The target is a DUF503 domain-containing protein from Chloroflexota.

Target sequence: MVVSVCKIEILLYSRSLKEKRRVIKSLLAQIRSRKNVSAAEVGLQDKFDFSIVGLSSVSDNRKVSESIIDQTIRVIENSKFEFEIIKIEREVALGI

Starting antibody Fv, numbered sequentially along each chain: VH: DVQLKQSGPGLVQPSQSLSITCTVSGFSYTRKVTHWVRQSPGKGLEWLGVILSRGSTNYNAAFISRLTISKDNSKSQVFFKMNSLQANDTGIYYCGRNAGRAFIGYWGQGTSVTVSS VL: DIQMTQTTSSLSASLGDRVTISCRASQDVYNLLNWYQQKPDGTVKLLIYYIKNLASGVPSRFSGSGSGTDYSLTISNLEQEDIATYFCQQFQNGQYTFGGGTKLEIK

Co-folded model of the target and the binder:
């Protein structure tokens, strides 16, 4: 079993938590509509102009799980929502 | 190569309006976010506001009552207008674009503005 | 509001010196600490982004470091063209905030 994980730090131009939550919910819904990827906001939930989004993909093949993360990052990069990606950190957990 | 060219008058009388046009060339990033920053003798660098790719704006609260930022994407131009200038508005005004990150990667040459009678 | 403090407003050094410019934030800036160089003619360019990453075309004698609230910019071999004012900057709460600047001169 292979799990690829990714942490994406996002700068938003939101001016309130309500505005941020609307953007993040829409982004997460877009990501979650894709096969074999899980996504959640994993940090900076109390900041209206930042978010940390976590992704994971489980597969029996490292190349497949990494490819799913790559495709998801492209979806985020080409998203219509007003934000900028600040940092991307990713890792592959091998084992079980 | 990315270039930001600023045009507009450098001498403004008190209570009049300042208008600056920032023309951008060579920029390939699809999220076209433009910031405005000024430098004054007493306050250093001061962020004034931003216009986002879809036209939304966010202004520094100290300037929101007299500042308007707009754009014309077909001409690659961003427009800055500030009303009711006073002597303490004297300084250098810059437009800048991010490089897809949380910093200003490309700066205009600056417009020196003097508010005098 | 977050304050950015550069306690040294002016610094004199000799050609070839190692120079360090400090910046302190009133709060954690979450790695969003950038450095800008303003030449005497007023032109500004990005020097370093996100603490330590050199912007395109910036010489390797420039470096950045720090964490939390304390940050620094280092020039390892000062050259004549490095005469400028250096500003730190952060983004948080929908706003960009700049330090007061450190003017670097050759003595």
């Amino acid at each position: 079993m292979v799990v690829s994980v990714c942490k994406i730090e996002i700068l938003l131009y939101s001016r309130s938590l309500k505005e941020k939550r609307r953007v993040i919910k829409s982004l997460l819904a877009q990501i979650r509509s894709r096969k074999n990827v899980s996504a959640a906001e994993v940090g900076l939930q109390d900041k209206f102009d930042f978010s940390i989004v976590g992704l994971s993909s489980v597969s029996d093949n490292r190349k497949v799980s990494e490819s799913i993360i790559d495709q998801t990052i492209r979806v985020i990069e080409n998203s219509k929502f007003e934000f900028e990606i600040i940092k991307i950190e990713r890792e592959v957990a091998l084992g079980i | 190569d990315v270039q930001l060219k600023q045009s507009g008058p450098g001498l403004v009388q008190p209570s009049q309006s300042l208008s600056i046009t920032c023309t951008v060339s060579g920029f390939s990033y699809t999220r076209k976010v433009t910031h405005w920053v000024r430098q004054s003798p007493g306050k250093g660098l001061e962020w004034l506001g931003v216009i986002l790719s879809r036209g939304s704006t966010n202004y520094n609260a100290a300037f929101i009552s007299r500042l308007t930022i707009s754009k014309d994407n077909s001409k690659s131009q961003v427009f800055f207008k500030m009303n009711s200038l006073q002597a303490n508005d004297t300084g250098i005004y810059y437009c800048g674009r991010n490089a897809g990150r949380a910093f200003i990667g490309y700066w205009g040459q600056g417009t020196s503005v003097t508010v005098s009678s | 509001d977050i304050q950015m403090t550069q306690t040294t407003s002016s610094l004199s050094a000799s050609l070839g010196d190692r120079v360090t410019i400090s910046c302190r934030a009133s709060q954690d800036v979450y790695n969003l600490l950038n450095w800008y160089q303003q030449k005497p003619d007023g032109t500004v360019k990005l020097l370093i982004y996100y603490i330590k990453n050199l912007a395109s075309g910036v010489p390797s004698r420039f470096s950045g470091s720090g964490s939390g609230t304390d940050y620094s910019l280092t020039i390892s071999n000062l050259e004549q063209e490095d005469i400028a004012t250096y500003f730190c900057q952060q983004f948080q709460n929908g706003q960009y905030t700049f330090g007061g600047g450190t003017k670097l001169e050759i003595k």

Every structure and binding outcome here comes from prediction, and nothing was measured.

Problem: In round 1, explain whether light N31G gains or loses predicted affinity compared with the starting design.

Solution: It loses affinity. Light N31 only grazes target K87, yet with glycine the complex cannot be placed reliably. So faint a contact hardly explains the loss. The start remains the working design.

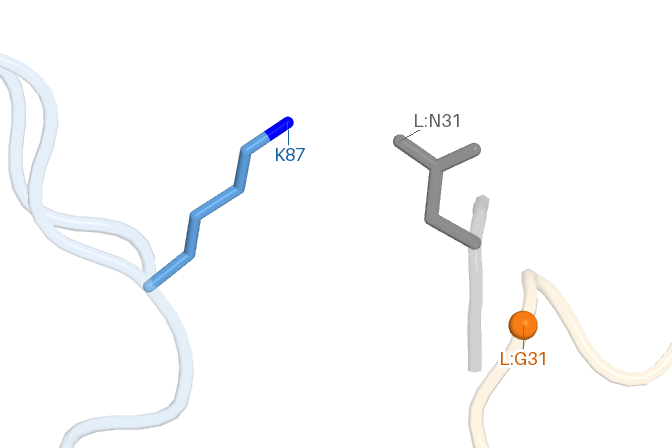
Light N31G near target K87, with the old side chain gray, the new one orange and target residues blue. In every panel, a dashed line is a polar contact in that particular model; some don't hold up in repeat predictions, and the text doesn't count them.

Problem: Is binding predicted to improve with heavy R54G, heavy G100N, light N31I and light L32F together?

Solution: No, it worsens, and the binding position becomes uncertain. Heavy R54 originally lies against target E82, and light L32 against target F50 and I86, while the other two positions touch only lightly. No single substitution can be blamed, and all are dropped.

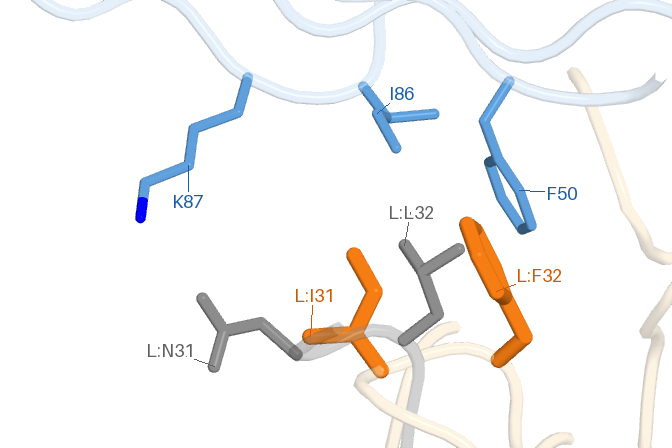
Light L32F and N31I with target F50, I86 and K87.

Problem: Should heavy L52I be considered a predicted downgrade from the working design?

Solution: Yes, a downgrade. The leucine rests against target Y13 and E82, whereas isoleucine yields no dependable arrangement. Both are equally large and hydrophobic, so shape probably matters. Leucine stays.

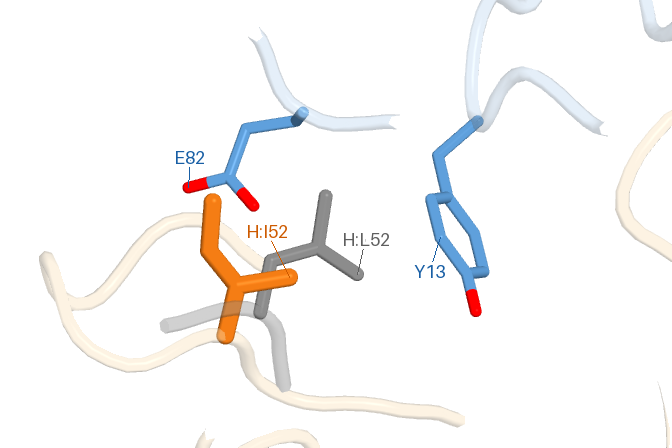
Heavy L52I laid onto the earlier pose, with target Y13 and E82.

Problem: With heavy H35K, would you expect a stronger or weaker binder?

Solution: Stronger, as modelled. The histidine brushes target Y13; the lysine instead sits at the edge of target E84, where its positive charge plausibly helps. Heavy V33 also meets E84, heavy R31 settles against target E77, and heavy R54 hydrogen-bonds to the backbone of target N78. H35K enters the working design.

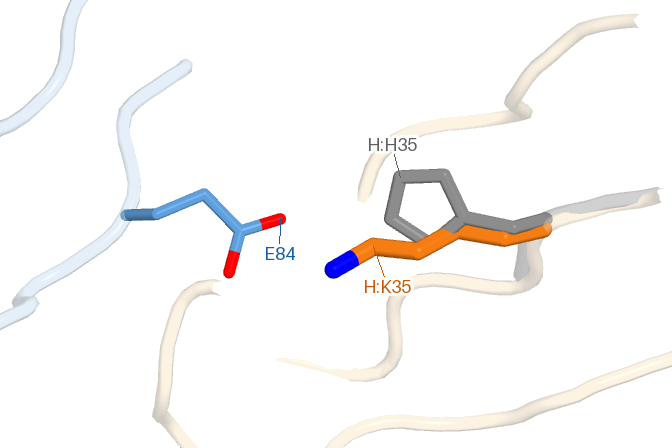
Heavy H35K near target E84, with the old binder laid onto the new pose.

Problem: Does heavy S53G gain or lose computed affinity?

Solution: It loses affinity. Serine hydrogen-bonds to target E82 through both backbone and hydroxyl, and glycine keeps only the backbone bond. Heavy G55 also lets go of E82, and heavy R31 no longer lies against target E77, suggesting a looser grip overall. Serine is retained.

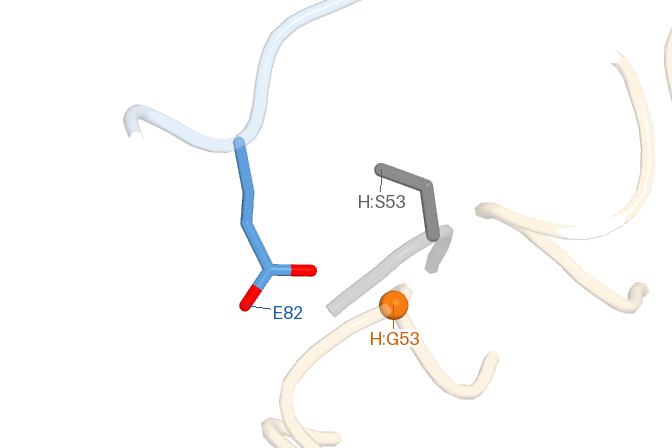
Heavy S53G with target E82.

Problem: Is the binder predicted to hold the target better with heavy L52P?

Solution: No, worse. Leucine's fit against target Y13 and E82 gives way to an uncertain complex. Proline is shorter and constrains the backbone, which may distort this loop. It is discarded.

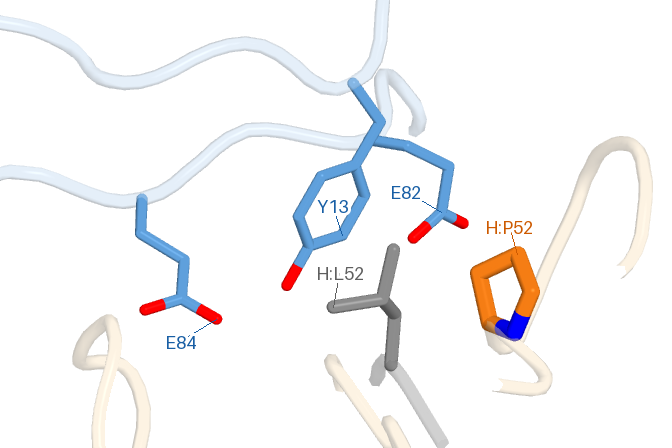
Heavy L52P with target Y13, E82 and E84.

Problem: We would like to know whether heavy G55T is a downgrade in predicted binding.

Solution: Yes, it is. The glycine backbone hydrogen-bonds to target E82, and no trustworthy placement emerges with threonine. The loop may need a bend that glycine adopts more easily, so glycine stays.

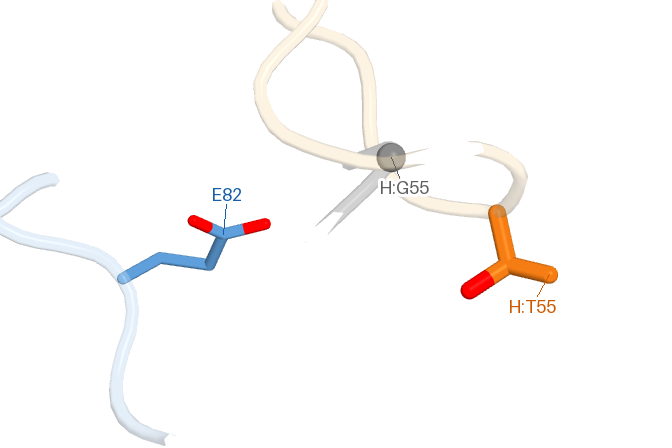
Heavy G55T laid onto the earlier pose, with target E82.

Problem: Would heavy R31Q make the modelled binder stronger or weaker?

Solution: Neither; it is comparable. Arginine hydrogen-bonds to the backbone of target E77, S79, F81 and F83, while glutamine bonds to that of F83 and I85. Heavy S53 and R54 lose bonds to target E82 and N78, respectively. Apparently a neutral donor can also serve this exposed backbone, but the working design keeps arginine.

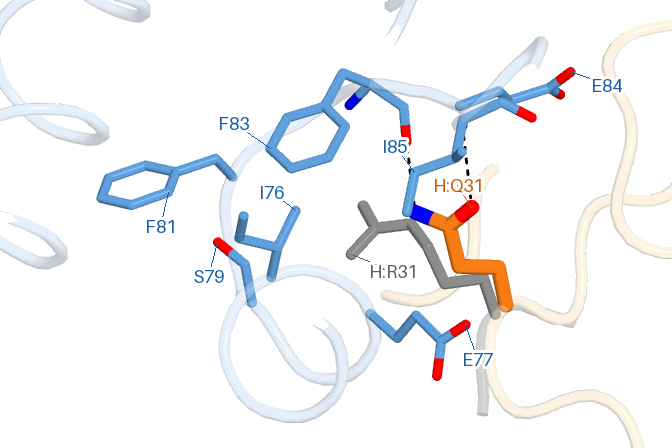
Heavy R31Q with target E77, S79, F81, F83 and I85.

Problem: Explain whether heavy L52V gains or loses predicted affinity.

Solution: It loses a great deal and is rejected. Where leucine meets target Y13 and E82, valine leaves the docking unresolved. Isoleucine, proline and valine all put bulk close to the backbone, so this spot seems to prefer leucine's more distant branch.

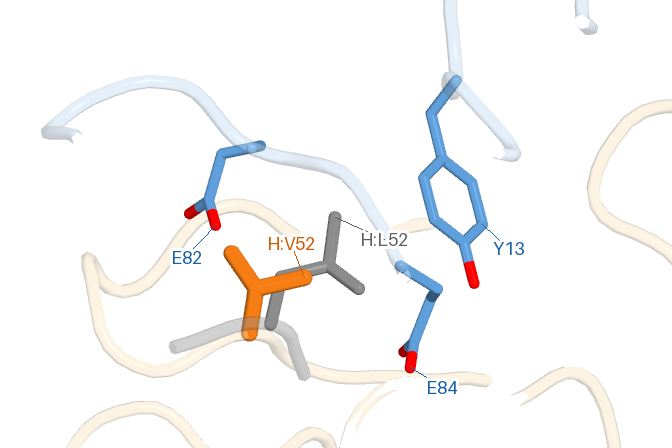
Heavy L52V laid onto the earlier pose, with target Y13, E82 and E84.

Problem: Is binding expected to be better with heavy K35H, heavy R54G, light Q92S and light G94N?

Solution: No, worse. Light S92 gains a hydrogen bond to target K47, and light N94 engages target Y13 and S14. However, heavy R54G gives up backbone partners at target N78 and S79 and most contact with K80 and E82, while K35H withdraws the charge near target E84. These losses may outweigh the gains, though no substitution is isolated. None carries forward.

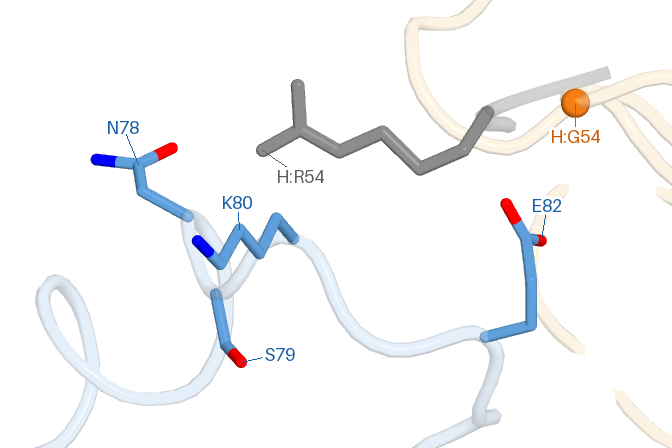
Heavy R54G with target N78, S79, K80 and E82.

Problem: Is light Q92V a predicted downgrade?

Solution: No, an upgrade. Glutamine skims target D49 and F50, whereas valine nestles against F50, whose aromatic ring likely prefers a nonpolar neighbor. Light G94 gains a backbone bond to D49, and heavy A102 one to target I85, although light F91 leaves target L11 and Y13. The working design takes Q92V.

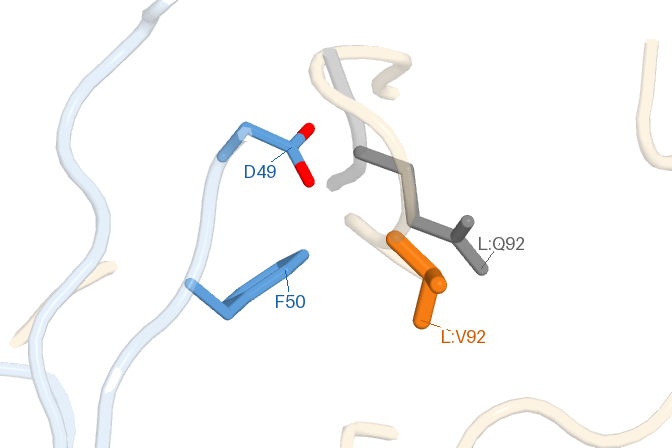
Light Q92V with target D49 and F50.

Problem: Would you expect light G94R to bind more strongly or more weakly?

Solution: Neither; the prediction is much as before. Arginine trades glycine's backbone bond to target D49 for contact with target Y13, and brings positive charge near target R15. The gain and the costs may cancel. Glycine is kept.

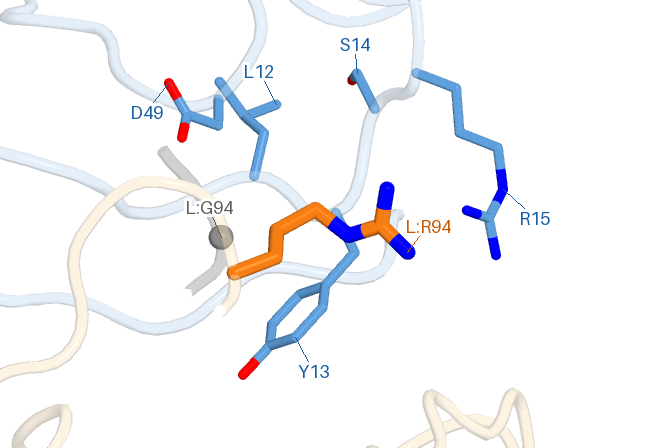
Light G94R with target Y13, R15 and D49.

Problem: Does combining heavy S53T, heavy N58R, light G94N and light Y96W gain or lose computed affinity?

Solution: It gains affinity. Heavy N58 simply lies against target Y13; arginine adds a bond to its backbone and a salt bridge with target E19, despite the nearby charge of target R15. Light N94 keeps the bond to target D49, touches Y13 and bonds to the backbone of target S14. Heavy T53 preserves the backbone bond to target E82, while light W96 gives up tyrosine's bonds to Y13 and target E84.

All four join the working design, and the credit cannot be divided: G94N also appears in the losing combination of round 10.

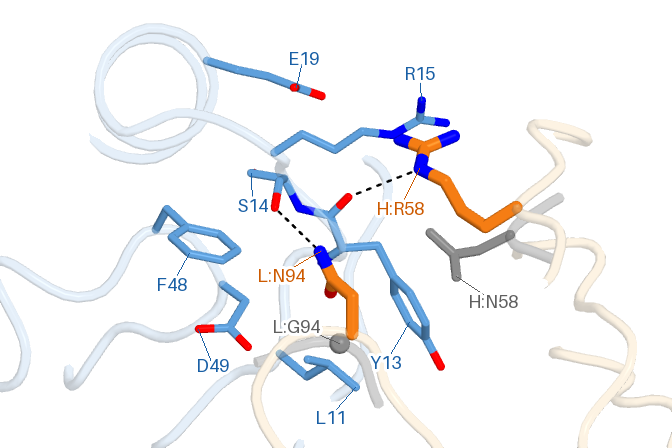
Light G94N and heavy N58R with target Y13, S14, R15, E19 and D49.

Problem: Does heavy N98K improve predicted binding?

Solution: No, it worsens it. Asparagine is only just in reach of target E84, while lysine lies along E84 and I86 and bonds to the I85 backbone. But heavy S56 loses its bonds to target E82, and heavy R31 eases off target E77. A richer local contact seemingly costs more elsewhere, and asparagine remains.

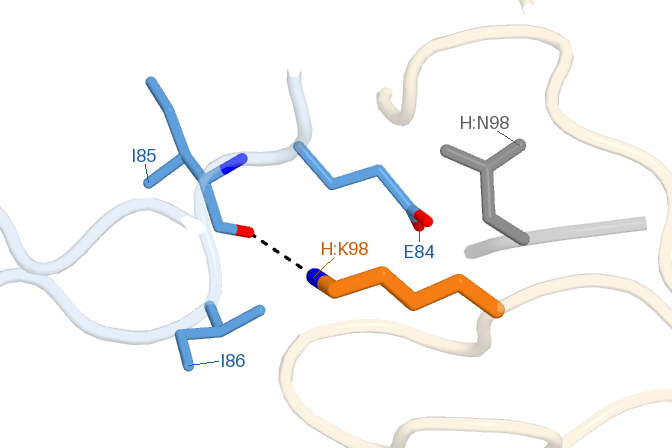
Heavy N98K with target E84, I85 and I86.

Problem: Should light F91I count as a downgrade in modelled binding?

Solution: No, an upgrade, and it is adopted. Phenylalanine contacts target L11; the smaller isoleucine contacts target F50 instead. Heavy F103 now covers L11 and target Y13, perhaps using the freed space, and light Y50 meets target K87. This apparently compensates for heavy A102 losing its hold on target E84, I85 and I86.

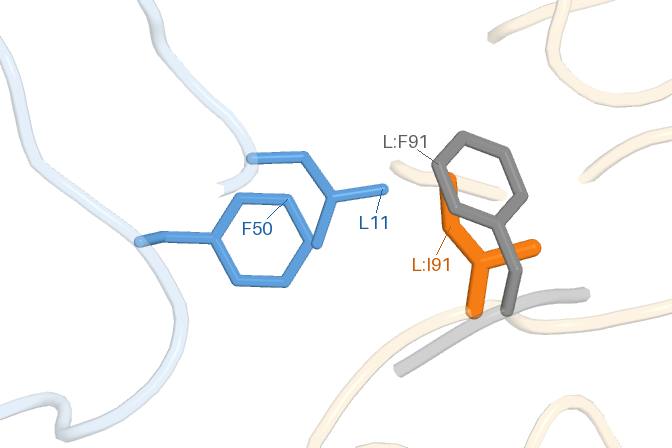
Light F91I with target L11 and F50.

Problem: With heavy R101Y, would you call the predicted binder stronger or weaker?

Solution: Neither; comparable. Both side chains lie across target I85, I86 and I88, suggesting that nonpolar surface matters more here than charge. Smaller contacts shift elsewhere, and the working design keeps arginine.

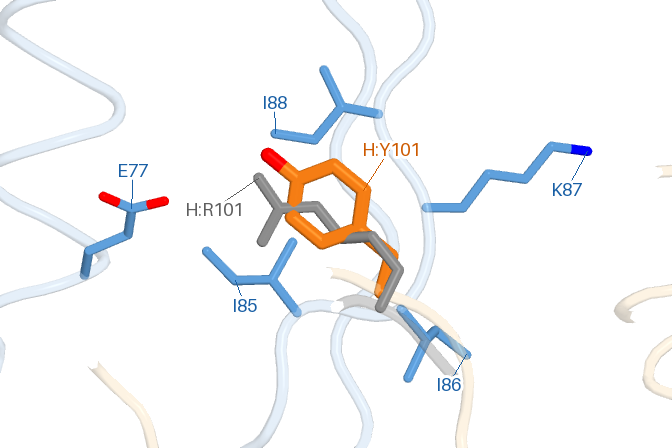
Heavy R101Y with target I85, I86 and I88.

The best design carries heavy H35K, S53T and N58R with light F91I, Q92V, G94N and Y96W. It is predicted to bind far better than the start, with a confidently modelled interface.

Final sequence: VH: DVQLKQSGPGLVQPSQSLSITCTVSGFSYTRKVTKWVRQSPGKGLEWLGVILTRGSTRYNAAFISRLTISKDNSKSQVFFKMNSLQANDTGIYYCGRNAGRAFIGYWGQGTSVTVSS VL: DIQMTQTTSSLSASLGDRVTISCRASQDVYNLLNWYQQKPDGTVKLLIYYIKNLASGVPSRFSGSGSGTDYSLTISNLEQEDIATYFCQQIVNNQWTFGGGTKLEIK

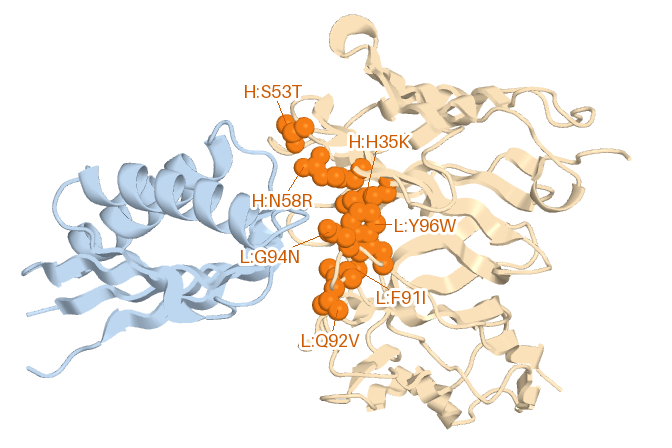
The final complex, with the target pale blue, the binder pale orange and side chains that differ from the start as orange spheres.

The predictions favor a heavy-chain loop that surrounds target E82 with hydrogen bonds, with leucine at 52, serine or threonine at 53, glycine at 55, and R54 and S56 retained. Heavy 31 suits a long hydrogen-bond donor facing the target backbone around F83. Lysine at heavy 35 ends up in a salt bridge with target E84, and arginine at heavy 58 pairs with target E19, though the latter is never tested alone.

They also favor compact hydrophobic side chains at light 91 and 92, joining light L32 against target F50. Heavy F103 covers target L11 and Y13, and heavy 101 accepts arginine or tyrosine across the target's isoleucines. Backbone bonds from light 93 and 94 hold target D49.

The models argue against isoleucine, valine or proline at heavy 52, threonine at heavy 55, glycine at heavy 53 or light 31, and lysine at heavy 98. Above all, they discourage adding contacts at the expense of the grip on target E82.